# Side-chain recognition between a minibinder and type IV prepilin

The target was type IV prepilin from Enterobacteriaceae.

Target sequence: METSNIQTVVTNAQQLKQTQGGYNFTSGTTMTGTLIQQGGAPKAGWTIQGTASSGTGTMWNSYGGQVVMAPVASNGFNNGFSVTTQKVPQADCISIATQLGSGGAFSAISINSTDYSDGLVSAEDAGKACTADTGMTGNNTLVFTHNG

Starting binder sequence: QHLSEQDRINAILEELKRKGAKTLKEMRAVAEETFLRVIREAAERGDKEIASEYFDKNGNLLEAVADADMGAHLQSAKFILKKEQ

Predicted structure:
Amino acid sequence: METSNIQTVVTNAQQLKQTQGGYNFTSGTTMTGTLIQQGGAPKAGWTIQGTASSGTGTMWNSYGGQVVMAPVASNGFNNGFSVTTQKVPQADCISIATQLGSGGAFSAISINSTDYSDGLVSAEDAGKACTADTGMTGNNTLVFTHNG
Amino acid sequence: QHLSEQDRINAILEELKRKGAKTLKEMRAVAEETFLRVIREAAERGDKEIASEYFDKNGNLLEAVADADMGAHLQSAKFILKKEQ
Repeated sequence: METSNIQTVVTNAQQLKQTQGGYNFTSGTTMTGTLIQQGGAPKAGWTIQGTASSGTGTMWNSYGGQVVMAPVASNGFNNGFSVTTQKVPQADCISIATQLGSGGAFSAISINSTDYSDGLVSAEDAGKACTADTGMTGNNTLVFTHNG
Repeated sequence: QHLSEQDRINAILEELKRKGAKTLKEMRAVAEETFLRVIREAAERGDKEIASEYFDKNGNLLEAVADADMGAHLQSAKFILKKEQ
């Protein structure tokens, strides 16, 4: 569910790309709000807070962590974006990172403070990086960067 | 007046260059310090968009959004550094 929801927002966010500026948003708040406003949030498992039609709604995963879509620039141009998901428990962090880091779909992935600049994450890598839980509470942050 | 997305990215980029940050750990520390400083300064000088974007009504940092944008801006700065090589 979490993996498919991340793939859904990545697919739907690509529809926000403008021919004259790419992902032309000032911040993660406005990109996320616009995605939600245009019906791009997942249909199940995640929660929308605020009024979806307002452009200022927020998106929350099944763990209660905020999910943020943010533009990423290169060459002075927002030709990509990141998806940040938070509060992910260790086991799910490893599963999600390994699944989404296996196929080369992302130009970069990070888990907490560890970067994978080629977007490839093995289960061994994820096991070493997904260690931010606090007690029995999920606390891992994953970032997936899509270029294009 | 208004601290734009490019202004935030450029602030991080310039500090990475000035401090000569080489490791990913160094770059993250520089980006976090720089990003938090510039958004707080902008909010204090009356940049209403930055204030509402990153701070609640009591002036407390909205950590999830700030962390996500800081990470995106660092990634943007890293792409620029890679291209300049």

All structures and binding changes described here were computational predictions, not experimental observations.

## 1. E53Y

The binder mutation E53Y was predicted to diminish binding sharply. In the parent sequence, this helix 3 glutamate hydrogen-bonded to target S27 and rested against T29, whereas the mutant could not be placed reliably. An aromatic ring was probably too bulky for this small polar site.

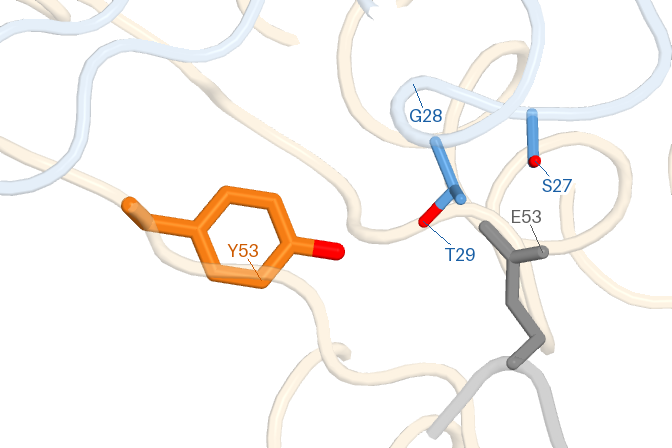
E53Y overlaid on the parent pose near target S27, G28 and T29, with the old side chain gray, the new one orange and target residues blue. Each close-up shows one of several predicted models, with close polar atoms joined by dashes; the discussion ignores those that don't recur across predictions.

## 2. A72Y

The A72Y mutant ranked far worse than the parent sequence. The helix 4 alanine had only grazed target A70, P71, V72 and S82, and tyrosine left no dependable binding mode. Such light contact may have marked a shallow space with room for little more than a methyl group.

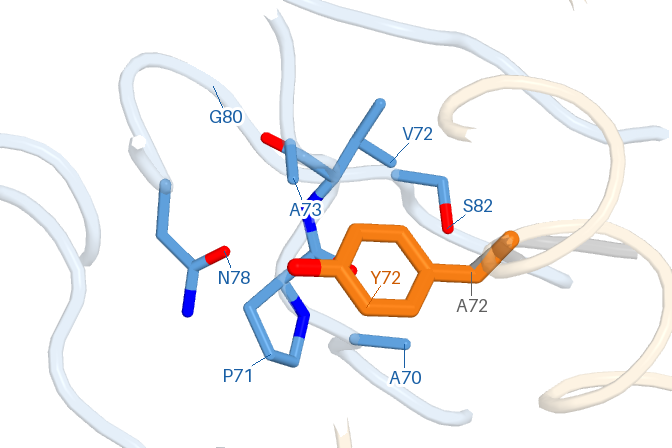
A72Y overlaid on the parent pose near target A70, P71, V72 and S82.

## 3. G71R

With G71R, computed binding went up. Glycine had made no lasting contact from helix 4, but arginine lay against target T141 and V143 and hydrogen-bonded to the N112 backbone. Binder A64 also gained a backbone hydrogen bond to target Q86. Arginine's aliphatic stem apparently covered the strand surface while its tip reached a loop carbonyl. The mutation was carried forward.

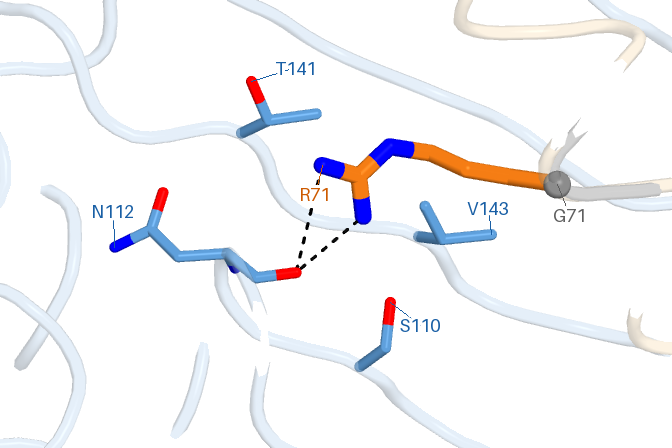
G71R beside target S110, N112, T141 and V143.

## 4. S76Y

S76Y had a negative predicted effect. The helix 4 serine had touched target A73 and hydrogen-bonded to its backbone; tyrosine instead met target G76, and the binder shifted. Binder A64, R71 and F79 gained contacts with target Q86, S110 and N75, respectively. These seemingly could not offset losing the hydrogen bonds from binder E5 and R8 to target N78 and T26, and binder A68's contact with target T84.

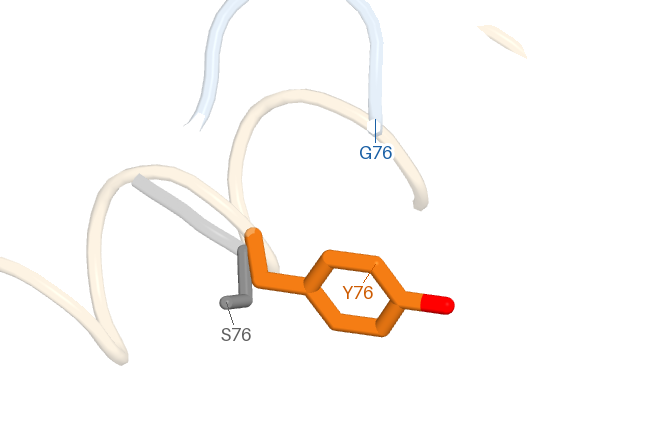
S76Y near target G76, with the parent binder overlaid on the mutant pose.

## 5. A68G

The modelled interface deteriorated severely with A68G. The helix 4 alanine had nestled against target V68 and T84, and without its methyl group the binder's placement became uncertain. Lost packing, a more flexible helix or both could have been responsible.

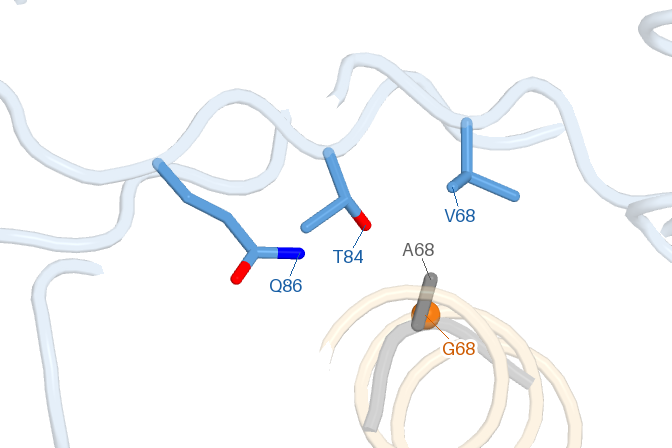
A68G opposite target V68, T84 and Q86.

## 6. R71F

R71F ranked worse than the parent sequence. Phenylalanine still covered target T141 and V143 and added T84, while binder R28 gained a hydrogen bond to target S110. The ring could not bond to the target N112 backbone, however, suggesting that arginine's polar tip was worth more than the extra packing.

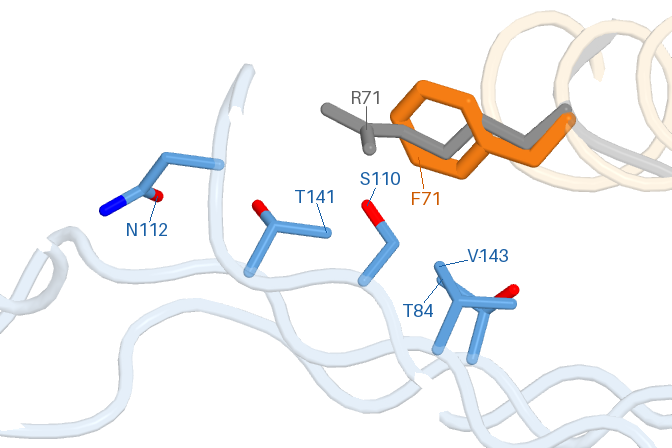
R71F among target T84, S110, N112, T141 and V143.

## 7. E5T

Computed binding went down with E5T. The helix 1 glutamate had hydrogen-bonded to target N78, whereas threonine bonded to the target T26 backbone. The exchange was evidently unequal, perhaps because binder R8 already held T26 while the shorter side chain released a separate loop.

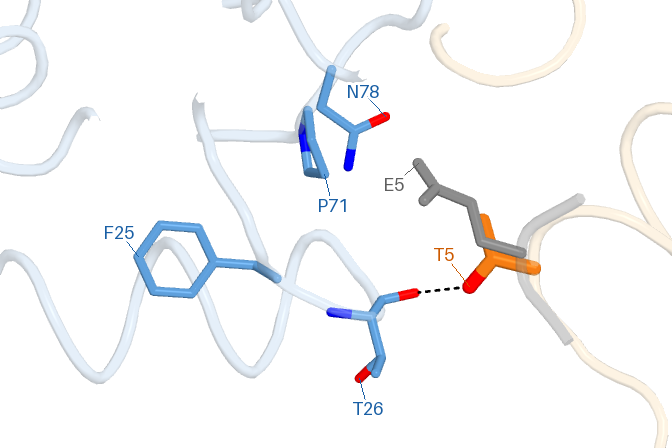
E5T with target F25, T26, P71 and N78.

## 8. K78R

The predicted effect of K78R was strongly negative. Both lysine and arginine formed a salt bridge from helix 4 to target D115, so the contacts did not explain the loss. Preserving the charge was not sufficient.

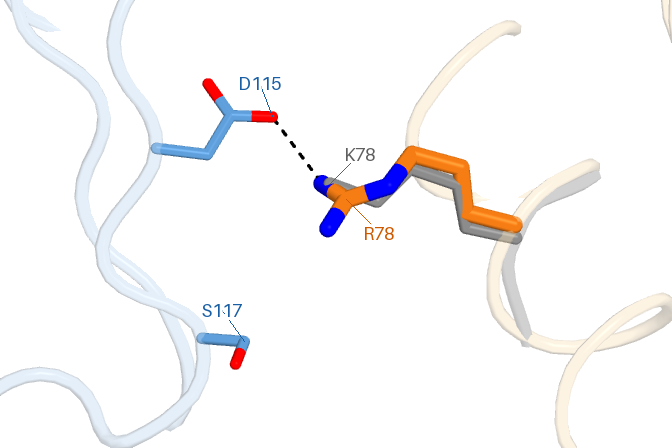
K78R beside target D115 and S117.

## 9. K83H

The mutant carrying K83H ranked much worse. In the parent sequence, this lysine near the end of helix 4 merely brushed target N75, yet histidine yielded no convincing complex. So slight a contact offered little explanation for so large a change.

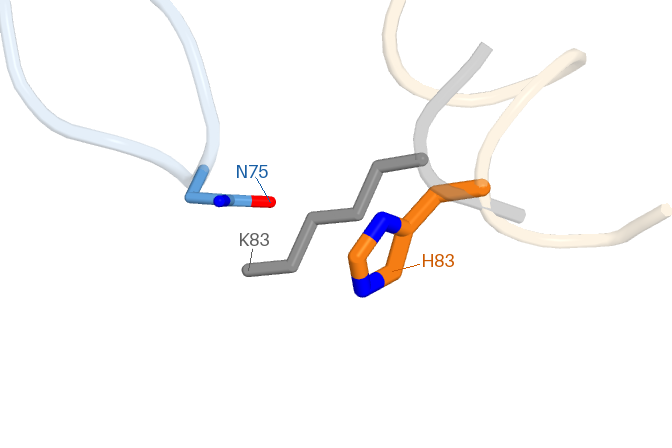
K83H next to target N75.

## 10. R8E

R8E was predicted to diminish binding greatly. Arginine had hydrogen-bonded from helix 1 to the target T26 backbone, and the mutant had no well-defined position on the target. A carboxylate cannot donate a hydrogen bond to a backbone carbonyl, which plausibly removed this anchor.

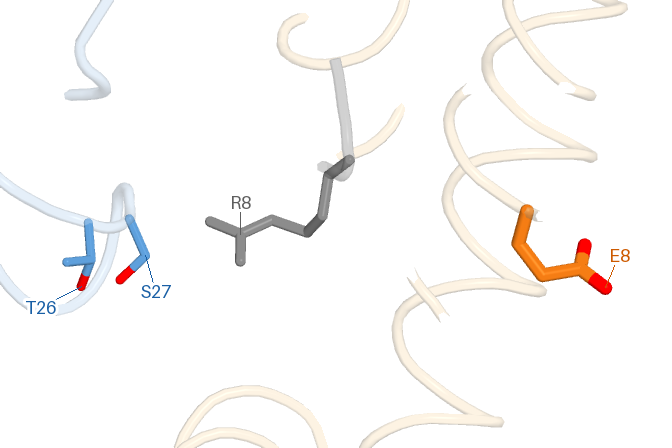
R8E overlaid on the parent pose near target T26 and S27.

## 11. D67Q

After D67Q, the modelled interface deteriorated markedly. The helix 4 aspartate had only skimmed target Q86 and T141, but glutamine left the binding arrangement unresolved. These contacts did not reveal whether lost charge or added length was responsible.

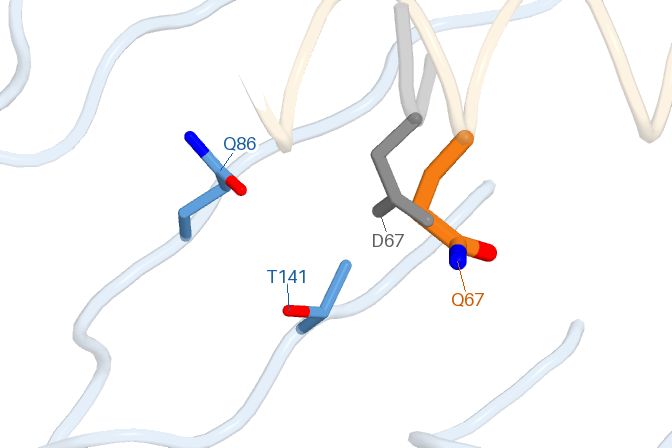
D67Q facing target Q86 and T141.

## 12. K78N

K78N sent computed binding steeply down. Lysine had paired with target D115, and the asparagine mutant found no reliable fit. A short, neutral amide could not supply that salt bridge. Since arginine had also fared poorly, the site probably depended on lysine's shape as well as its charge.

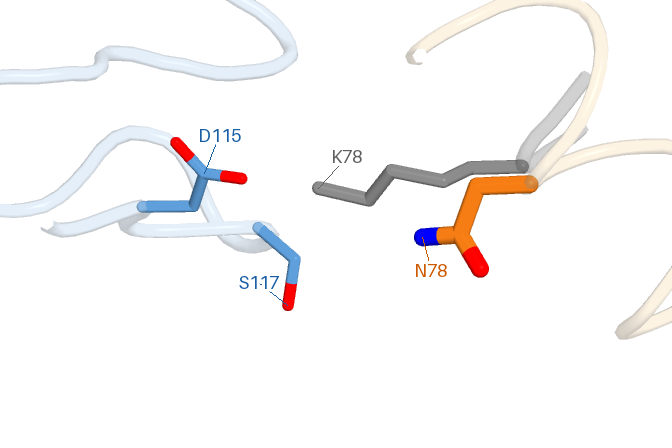
K78N near target D115 and S117.

## 13. R71Y

For R71Y, the predicted effect was large and negative. Arginine's contacts with target N112, T141 and V143 gave way to an uncertain complex. Together with R71F, this suggested that a rigid ring, even one bearing a hydroxyl, could not reproduce arginine's flexible reach to the backbone.

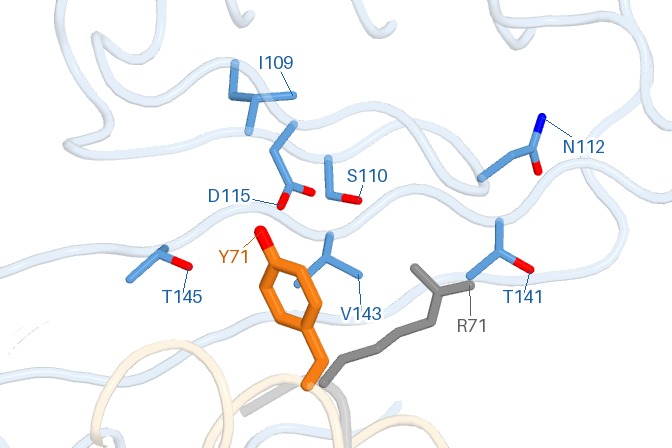
R71Y among target residues including S110, N112, T141 and V143.

## 14. L24R

L24R ranked far worse than the parent sequence. The helix 2 leucine had leaned against target D115; arginine touched both T114 and D115 but formed no salt bridge. The long cation may have fitted awkwardly beside an aspartate already paired with binder K78.

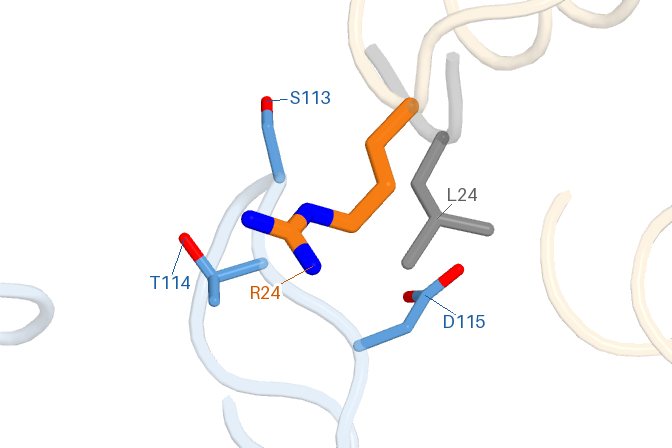
L24R alongside target S113, T114 and D115.

## 15. L24S

L24S was predicted to boost binding substantially. Serine kept leucine's contact with target D115, added T114 and hydrogen-bonded to D115. A small hydroxyl donor appeared to suit this acidic spot better than either leucine's hydrocarbon or arginine's long charged chain. The mutation joined G71R in the parent sequence.

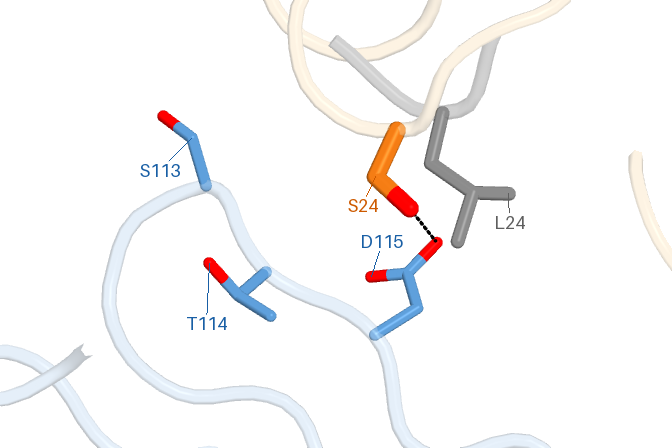
L24S alongside target S113, T114 and D115.

## 16. A64N

A64N left computed binding essentially unchanged. Like alanine, the helix 4 asparagine touched target Q66 and bonded through its backbone to target Q86. It added a hydrogen bond to Q66 and packing against Q86, but the cost of stripping water from the amides may have cancelled the benefit. Alanine was retained.

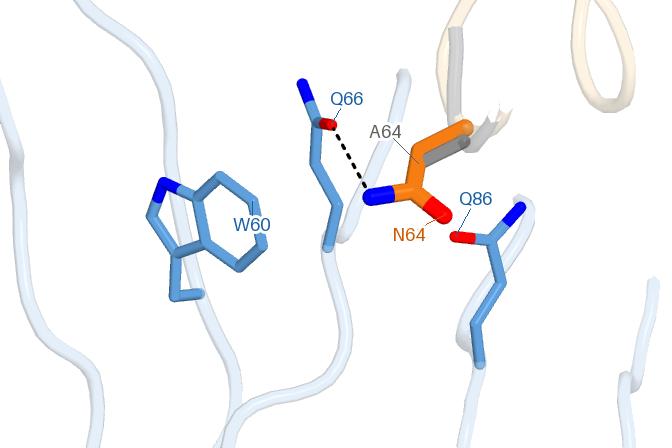
A64N with target W60, Q66 and Q86.

## 17. E53D

The modelled interface improved with E53D. In the parent sequence, glutamate now touched and hydrogen-bonded to both target S27 and T29. Aspartate kept these partners but bonded to T29 through its own backbone. Binder V65 gained packing against target T29 and V68, while binder S24 lost touch with target T114. The shorter acid may have allowed a closer approach, consistent with tyrosine's poor showing here. E53D was kept.

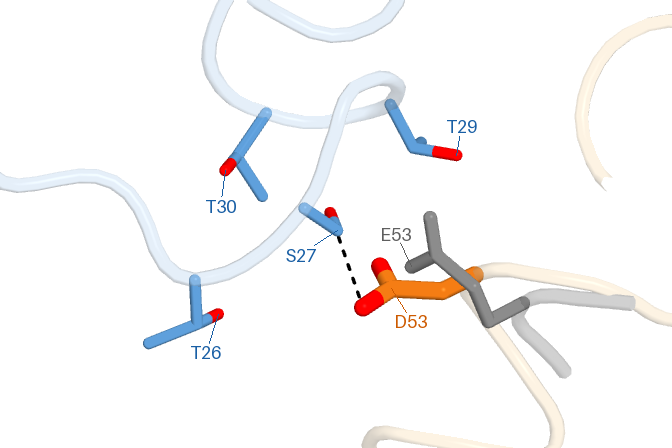
E53D near target T26, S27, T29 and T30.

## 18. Q75A

Q75A had a strongly negative predicted effect. The helix 4 glutamine had spanned target V72 and T145, whereas alanine scarcely reached V72. Binder S24, V65 and R71 also lost packing against target D115, V68 and V143, respectively, suggesting that glutamine helped seat the wider interface.

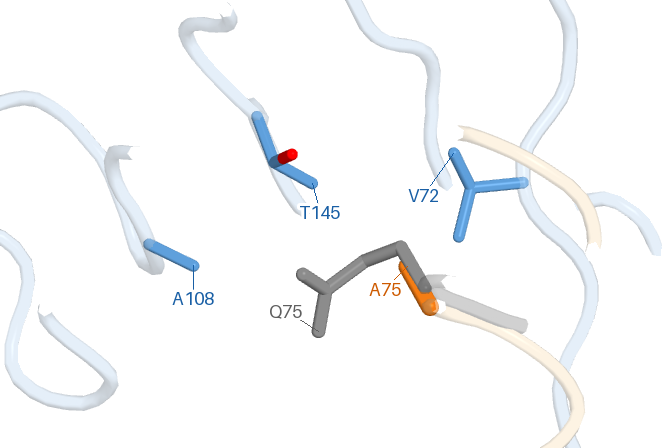
Q75A opposite target V72, A108 and T145.

## What the predictions favored

The best design combined L24S, E53D and G71R, ranked far better than the starting binder and had a confidently modelled interface.

Final binder sequence: QHLSEQDRINAILEELKRKGAKTSKEMRAVAEETFLRVIREAAERGDKEIASDYFDKNGNLLEAVADADMRAHLQSAKFILKKEQ

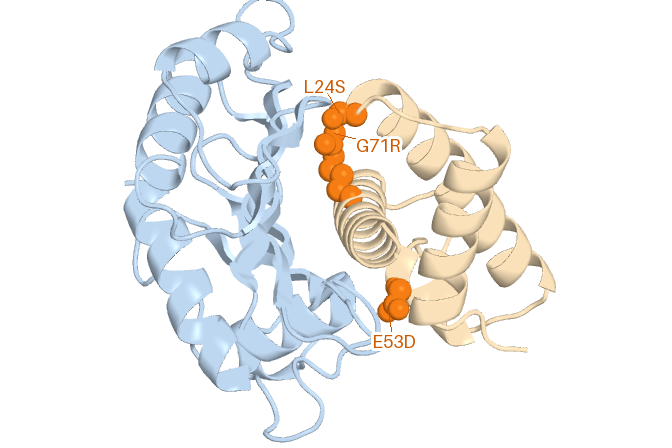
The final complex, with the target pale blue, the binder pale orange and the side chains of L24S, E53D and G71R as orange spheres.

Binder helix 4 carried most of the modelled interface. Against the target's strands, the predictions favored small alanines at binder positions 68 and 72, glutamine's reach at 75, and an arginine at 71 that combined packing with a hydrogen bond to the target backbone. They also preferred binder D67 and K83, for unclear reasons, while position 64 accepted alanine or asparagine. Binder R28, V65, D69 and F79 made contacts but were not varied.

Around this center, the predictions favored polar side chains of closely matched length: binder S24 and K78 at target D115, binder D53 at target S27 and T29, and binder E5 at target N78. Binder R8 and S76 supplied hydrogen bonds to the target backbone at T26 and A73.

The predictions disfavored the aromatic replacements tried at binder positions 53, 71, 72 and 76, truncation at 5, 68 or 75, charge reversal at 8, and asparagine at 78. They also disfavored arginine at 24 or 78, even with a target acid close by.